Biochemist: A phenylalanine stands out from a strand near the N terminus of our target, the addiction module toxin RelE from Vibrio, and an 85-residue minibinder lies across it.

Target: MTRKVFLSNFTDWTTPSNSQLVQDLKQYFQQKELPTSIGRDAPLNRPKDALFAGLMHIHIGDFNEVTYQYYRTSDDWIIYASGLYTDSVLLIDVLSPNAHSRAEQMDLMNQYIKLADEFRNKL

Starting binder: LSRAARRIFRRYLAAVARAVAQGRPPPPLIVEVLDPDEDGDKVPAPDGEPGGFYSVPLNLDNPDQVAEFRRLMRERRRILRRARR

This is the structural model for those sequences.
């Protein structure tokens, strides 16, 4: 099963660094590989509507020395949404630096939730 | 951009201009990431019609497609800027 990858317009995904992240995430989602830049992949649950919208976050960094994905933690995240009935993913934003504190900004989180809800209902 | 993708983006820009003129937020735009060997001419416009999602296929490994996408995003920014006081 090949997952379709979509991009939002919250950030410029065409920069060299973001384009590399997109390539790494394609390997992760489409080829079931774990690049050394890709770490913990977990739901967002604050606010609770984020969980219901299917919002997820992936930690990014240089994890050459960390074998298990769960322990690959950082303060630099990719925010994404998973499709409700499909294998599609929507890459929403890059929270870097200070992802933990930026994820407490409810105005921003509500914008992600709105896009994720619209994505899940259409795909 | 493929011919189909360019048509979708132009329709999107028209929708942005209408939304701004009506005092409404612009509709969402998403990009479908193509494989390196795809042009995007066969991508339908499923929910990209007025009032829905606009999905533009883009080959990130094709520098001409990326350059055109960036130009069209700059045009979007100009439309949004003109609407501000």

Structural biologist: That is the target's Phe6. The binder's first strand pairs with the target's backbone on either side of it, at Val5 and Leu7. Every structure and binding outcome here is computed, not measured. All replacements are in the binder, and each design is compared with the reference, the best so far.

Biochemist: What comes of proline 28 to histidine, isoleucine 30 to glutamate and phenylalanine 53 to valine? Pro28 grazes the target's Leu115 and Glu118, Ile30 rests on its Phe6 and Leu90, and Phe53 covers its Leu115, Glu118 and Phe119.

Structural biologist: Predicted affinity decreases. His28 hydrogen-bonds to the target's Glu118, and Glu30 forms a salt bridge with Lys122 but leaves Leu90. Val53 reaches only Lys122. The new polar contacts probably cannot repay the lost hydrophobic ones.

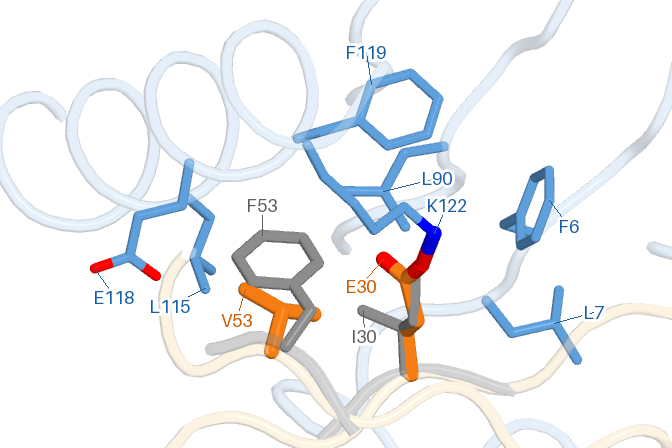
Isoleucine 30 to glutamate and phenylalanine 53 to valine near Phe6, Leu90 and Lys122, with old side chains gray, new ones orange and target residues blue. Only one of the repeated predictions is pictured each time, with dashes for its possible hydrogen bonds; the text follows the consensus of the predictions, so the two can differ.

Biochemist: And valine 33 to alanine with phenylalanine 69 to leucine? Val33 nestles among the target's Val5, Leu7, Val22 and Lys26, while Phe69 meets its Thr14.

Structural biologist: Predicted binding is much weaker. Ala33 preserves strand pairing but loses its packing against the target's Val5, Val22 and Lys26, and Leu69 only skims Thr14. Both smaller side chains may leave gaps.

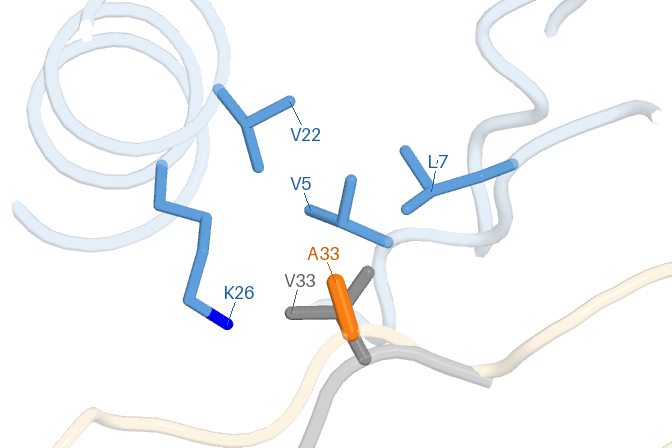
Valine 33 to alanine, with the target's Val5, Leu7, Val22 and Lys26.

Biochemist: Take glutamate 32 to proline, valine 33 to proline and valine 66 to isoleucine. The old residues contact the target's Phe6, Val5 region and Thr14, respectively.

Structural biologist: This design scores below the reference. Those side-chain contacts persist, but Pro33 has no amide hydrogen to donate to the target's Val5. Losing that backbone bond plausibly loosens the strand pairing.

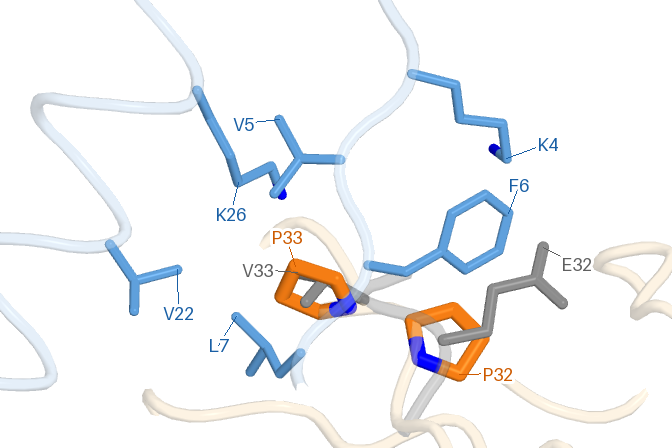
Valine 33 to proline and glutamate 32 to proline, beside the target's Val5 and Phe6.

Biochemist: What about leucine 29 to methionine and aspartate 35 to tyrosine? Leu29 brushes the target's Leu7, Ser8 and Asn9, and Asp35 makes a salt bridge with its Lys26.

Structural biologist: It is predicted to bind more weakly. Met29 stays peripheral, and Tyr35 lies against the target's Thr2. Giving up a charge pair beside lysine is a likely cost.

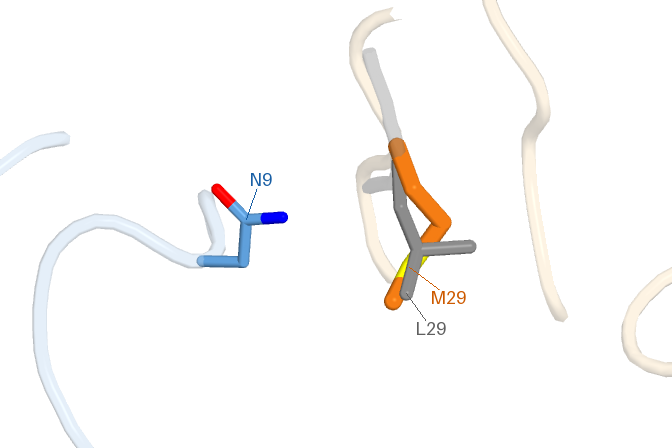
Leucine 29 to methionine, near the target's Asn9.

Biochemist: Suppose we take valine 31 to tyrosine and glutamate 32 to phenylalanine. Val31 pairs with the target's Leu7, and Glu32 lies over its Phe6.

Structural biologist: Binding is less likely, by the model. Tyr31 extends to the target's Ser8 and Asn9, and Phe32 adds Lys4. With strand pairing intact, the contacts offer no clear explanation.

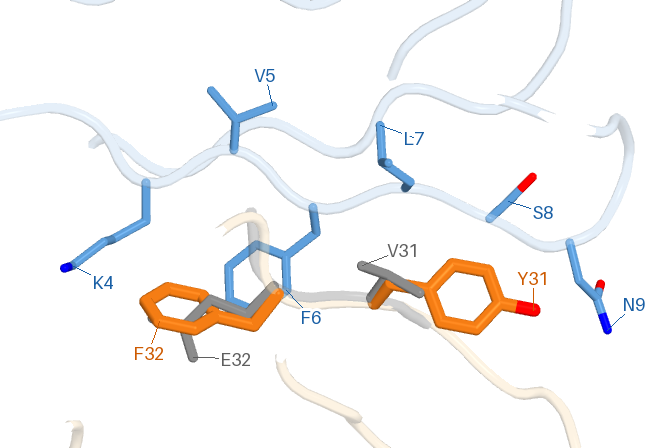
Valine 31 to tyrosine and glutamate 32 to phenylalanine, along the target's Lys4 to Asn9.

Biochemist: How about valine 31 to lysine, phenylalanine 53 to leucine and leucine 60 to phenylalanine? The originals sit against the target's Leu7, its helix around Glu118, and its Val22, respectively.

Structural biologist: Predicted affinity decreases. Lys31 hydrogen-bonds to the target's Ser8 and Asn9, Leu53 meets Glu118 and Lys122, and Phe60 trades Val22 for Leu7 and Thr14. The binder's Val66 and Arg70 lose contacts with Thr14, so the new ring may be displacing their helix.

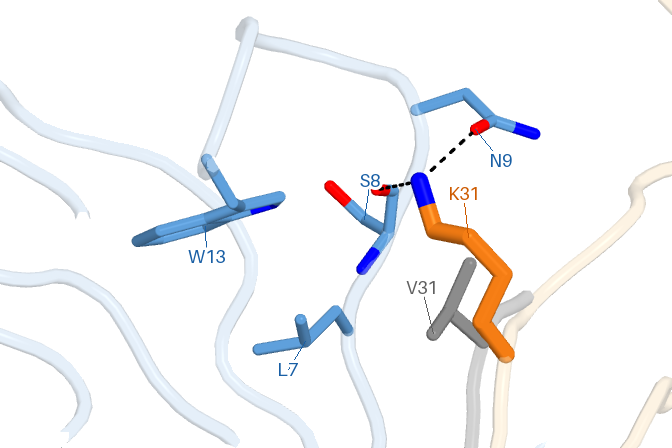
Valine 31 to lysine, with the target's Leu7, Ser8, Asn9 and Trp13.

Biochemist: In that binder helix, Val66 touches the target's Thr14 and Met73 grazes its Asn9. What follows from valine 66 to arginine and methionine 73 to threonine?

Structural biologist: The design scores far below the reference. Arg66 still meets the target's Thr14 and Thr73 reaches Asp12, but the binder loses packing against Leu7, Val22 and Phe119. That suggests a disturbance spreading beyond the helix.

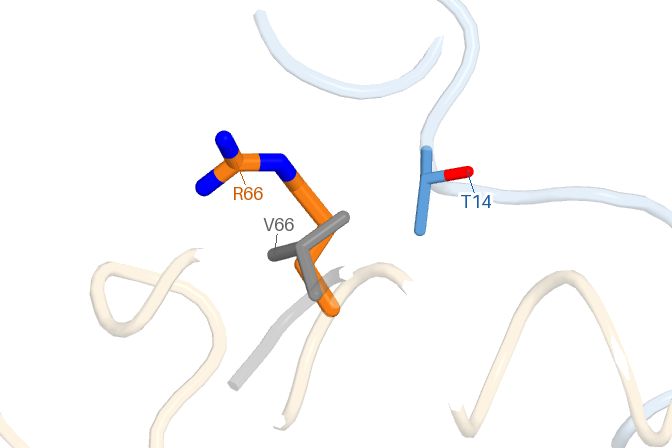
Valine 66 to arginine, beside the target's Thr14.

Biochemist: Consider isoleucine 30 to valine with phenylalanine 53 to leucine. Ile30 covers the target's Phe6 and Leu90, and Phe53 its Leu115, Glu118 and Phe119.

Structural biologist: Predicted binding is stronger, and this becomes the reference. Val30 holds on to the target's Leu90, while Leu53 shifts to Lys122 and Leu123. Smaller hydrophobic groups may fit better together here. Leu53 also appears in an earlier design with weaker predicted binding, so its company seems to matter.

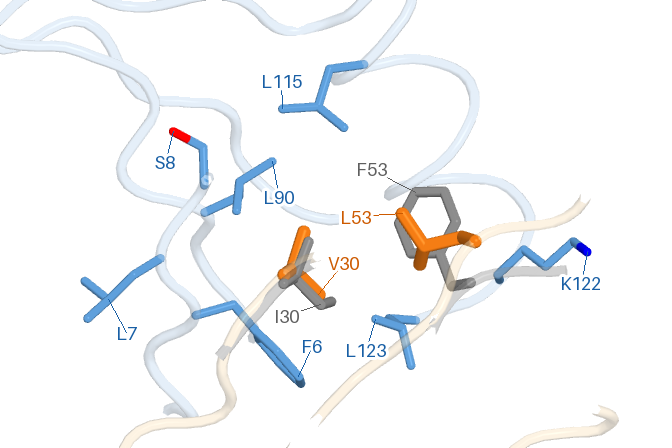
Isoleucine 30 to valine and phenylalanine 53 to leucine, with the target's Phe6, Leu90, Lys122 and Leu123.

Biochemist: From there, what of leucine 29 to valine, leucine 34 to tyrosine and arginine 76 to lysine? Leu29 and Arg76 skim the target's Asn9, and Leu34 its Lys26.

Structural biologist: Predicted affinity decreases sharply. All three positions remain marginal to the interface, so the contacts don't account for it. They might support the binder's own fold.

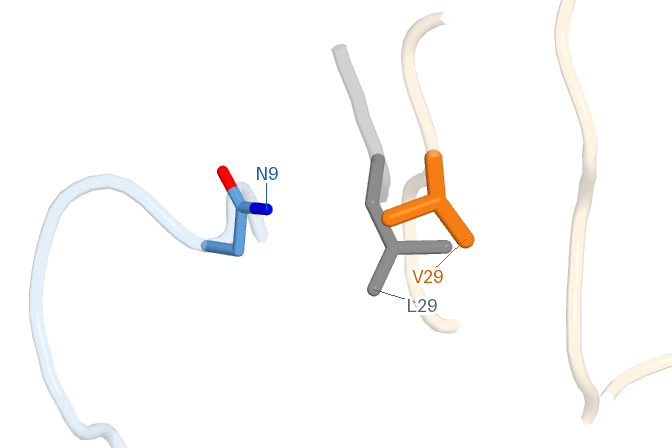
Leucine 29 to valine, near the target's Asn9.

Biochemist: And leucine 34 to tryptophan, phenylalanine 69 to methionine and methionine 73 to leucine? These lightly contact the target's Lys26, Thr14 and Asn9, respectively.

Structural biologist: Binding is far less likely, by the model. Trp34 gains nothing, and Met69 and Leu73 have no lasting hold on the target. So little contact changes that altered packing inside the binder is a reasonable guess.

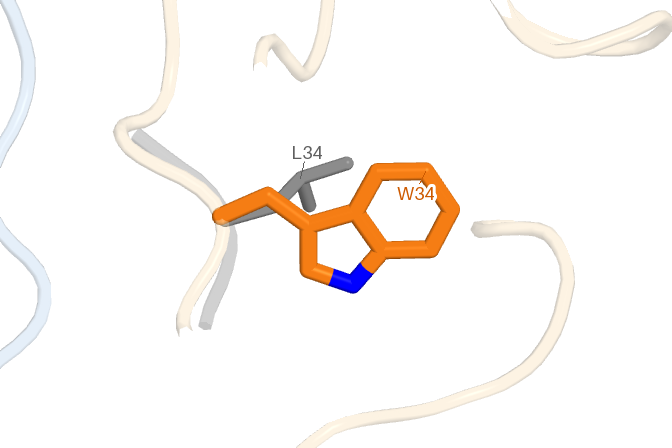
Leucine 34 to tryptophan, with no target residue near enough to draw.

Biochemist: What happens with valine 31 to isoleucine, glutamate 32 to histidine and leucine 60 to isoleucine? The old side chains meet the target's Leu7, Phe6 and Val22, in that order.

Structural biologist: This is predicted to bind more tightly and takes over as the reference. Ile31 and His32 keep their partners, while Ile60 eases away from Val22. The binder's Asp35 now forms a salt bridge with the target's Lys4 and a hydrogen bond with its Gln30, and the binder's Glu38 also reaches Lys4. A better-seated acidic loop may explain the gain, though no single replacement can be credited.

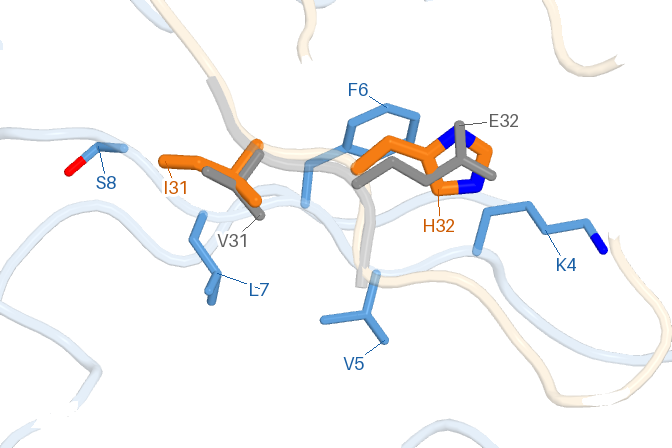
Valine 31 to isoleucine and glutamate 32 to histidine, with the target's Lys4, Phe6 and Leu7.

Biochemist: How does valine 66 to isoleucine with arginine 70 to phenylalanine fare? Both originals contact the target's Thr14, Arg70 through hydrogen bonds, and Arg70 also pairs with its Asp12.

Structural biologist: Predicted binding is weaker. Ile66 stays on the target's Thr14, and Phe70 lies against Asp12 and Thr14. The ring supplies neither charge nor hydrogen bonds, which probably suits this polar loop poorly.

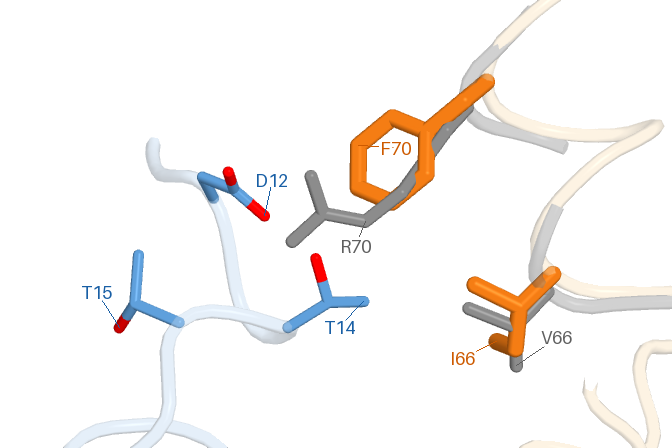
Arginine 70 to phenylalanine and valine 66 to isoleucine, by the target's Asp12, Thr14 and Thr15.

Biochemist: What if arginine 70 to phenylalanine comes with arginine 76 to alanine? Arg70 bonds to the target's Asp12 and Thr14, whereas Arg76 just brushes its Asn9.

Structural biologist: It is predicted to bind much more weakly. Phe70 touches only Thr14, Ala76 loses contact, and the binder's acidic loop releases the target's Lys4. The steeper fall hints that Arg76 matters more than its contact suggests.

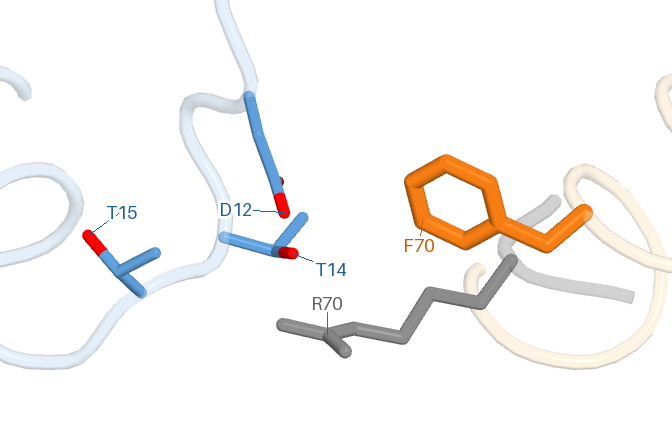
Arginine 70 to phenylalanine, by the target's Asp12, Thr14 and Thr15.

Biochemist: Take isoleucine 31 to valine, isoleucine 60 to valine and arginine 76 to glutamate. Ile31 pairs with the target's Leu7, Ile60 grazes its helix around Val22, and Arg76 its Asn9.

Structural biologist: That scores well below the reference. The replaced positions make similar contacts, but the binder's Asp35 loses the target's Lys4. Reversing the charge at 76 is a suspect, though its effect isn't isolated.

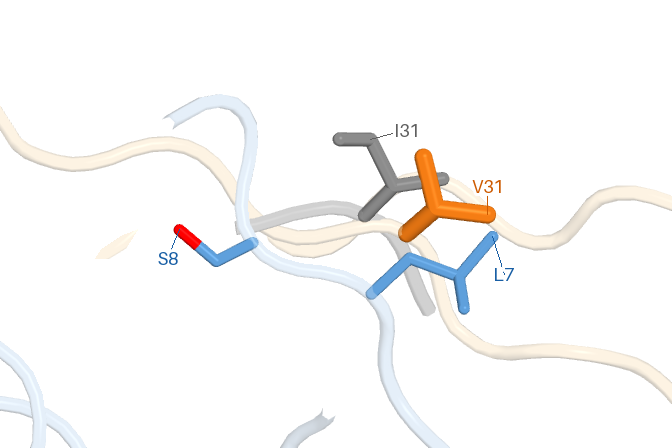
Isoleucine 31 to valine, beside the target's Leu7 and Ser8.

Biochemist: And leucine 29 to glutamate with aspartate 35 to serine? Leu29 rests on the target's Asn9, and Asp35 engages its Lys4 and Gln30.

Structural biologist: Predicted affinity decreases greatly. Glu29 gains a hydrogen bond to the target's Asn9, but Ser35 hardly reaches Gln30, and both it and the binder's Glu38 lose Lys4. Aspartate probably helps anchor that loop.

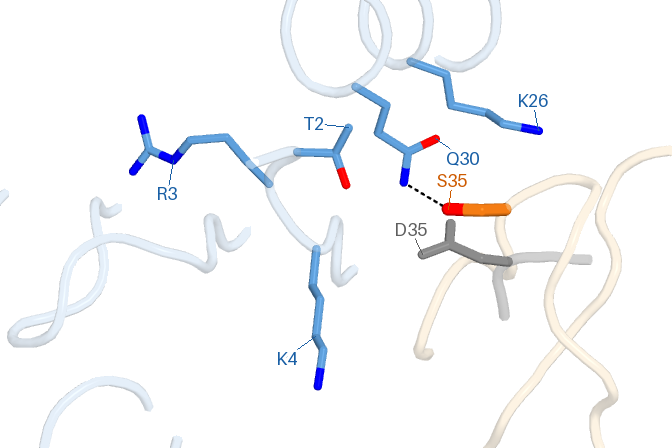
Aspartate 35 to serine, with the target's Lys4, Lys26 and Gln30.

Biochemist: What about leucine 53 to alanine and serine 55 to tyrosine? Leu53 lies against the target's Lys122 and Leu123, and Ser55 skims its Phe6 and Leu123.

Structural biologist: By the model, it is less likely to bind. Tyr55 reaches the target's Phe6, and the Ala53 backbone bonds to Glu118, but packing against Leu90, Lys122 and Leu123 disappears. Alanine seems too short to cover that helix.

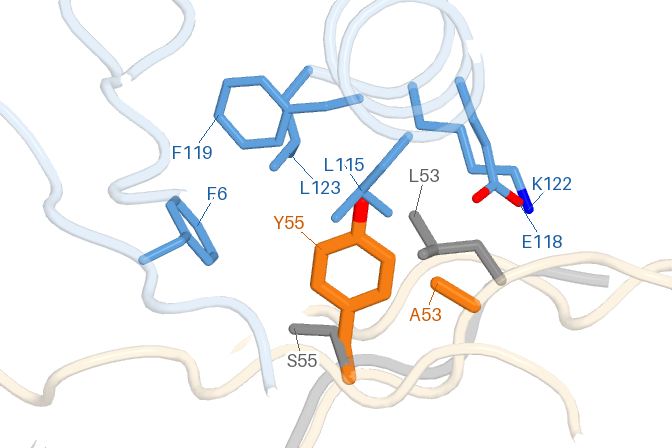
Leucine 53 to alanine and serine 55 to tyrosine, with the target's Phe6, Glu118, Lys122 and Leu123.

Biochemist: Consider isoleucine 31 to leucine, glutamate 38 to glutamine and aspartate 61 to glutamate. Ile31 meets the target's Leu7, Glu38 pairs with its Lys4, and Asp61 brushes its Gln23.

Structural biologist: Predicted binding is weaker. Leu31 keeps Leu7 and Glu61 settles against Gln23, but neutral Gln38 leaves the target, and the binder's Asp35 loses its bonds too. The two acidic residues may work together.

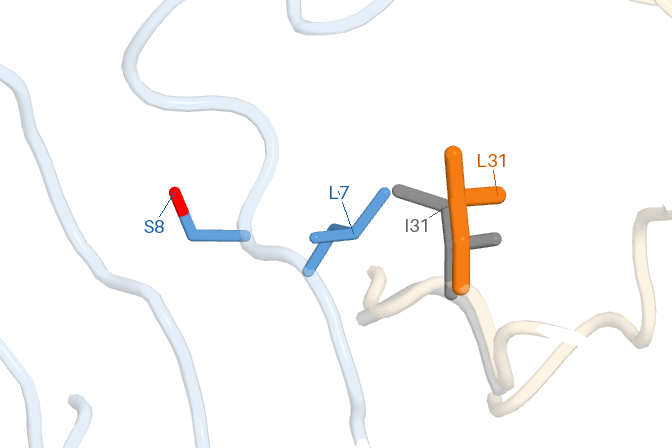
Isoleucine 31 to leucine, beside the target's Leu7 and Ser8.

Biochemist: And leucine 53 to valine with arginine 76 to asparagine? Leu53 spans the target's Lys122 and Leu123, and Arg76 grazes its Asn9.

Structural biologist: It scores far below the reference. Val53 loses the target's Leu123, Asn76 makes no lasting contact, and the binder's Asp35 again releases Lys4. Shorter reach at 53 may contribute, but every design replacing Arg76 drops steeply, which its contacts don't explain.

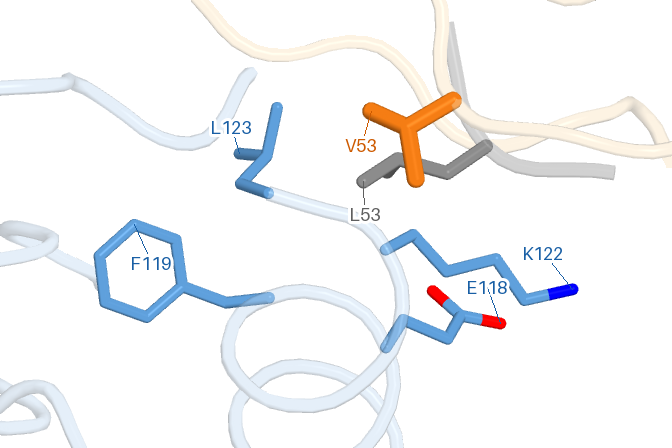
Leucine 53 to valine, with the target's Glu118, Phe119, Lys122 and Leu123.

Biochemist: Which design is best overall?

Structural biologist: The one carrying Val30, Ile31, His32, Leu53 and Ile60. It scores above the start, and its interface is predicted with confidence.

Final binder: LSRAARRIFRRYLAAVARAVAQGRPPPPLVIHVLDPDEDGDKVPAPDGEPGGLYSVPLNIDNPDQVAEFRRLMRERRRILRRARR

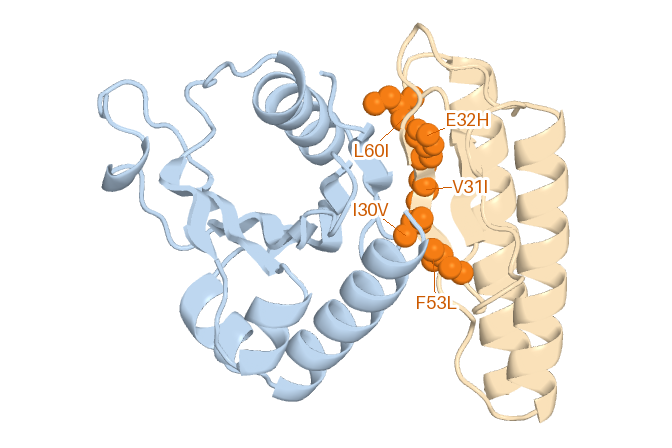
The final complex, with the target pale blue, the binder pale orange and side chains that differ from the start as orange spheres.

Biochemist: So what does this target want from a binder?

Structural biologist: The predictions favor a strand paired with the target's Val5 and Leu7, with beta-branched hydrophobic residues at binder positions 31 and 33. Val30 meets the target's Leu90, His32 its Phe6, and Leu53 its Lys122 and Leu123. Around that core they favor complementary charges: the binder's Asp35 and Glu38 facing the target's Lys4, and its Arg70 facing Asp12 and Thr14, with Val66 alongside.

They disfavor proline or alanine at binder position 33, aromatics at 31 or 34, short side chains at 53, neutralizing those charges, and replacing Arg76. Since the replacements come in groups, each preference remains an inference.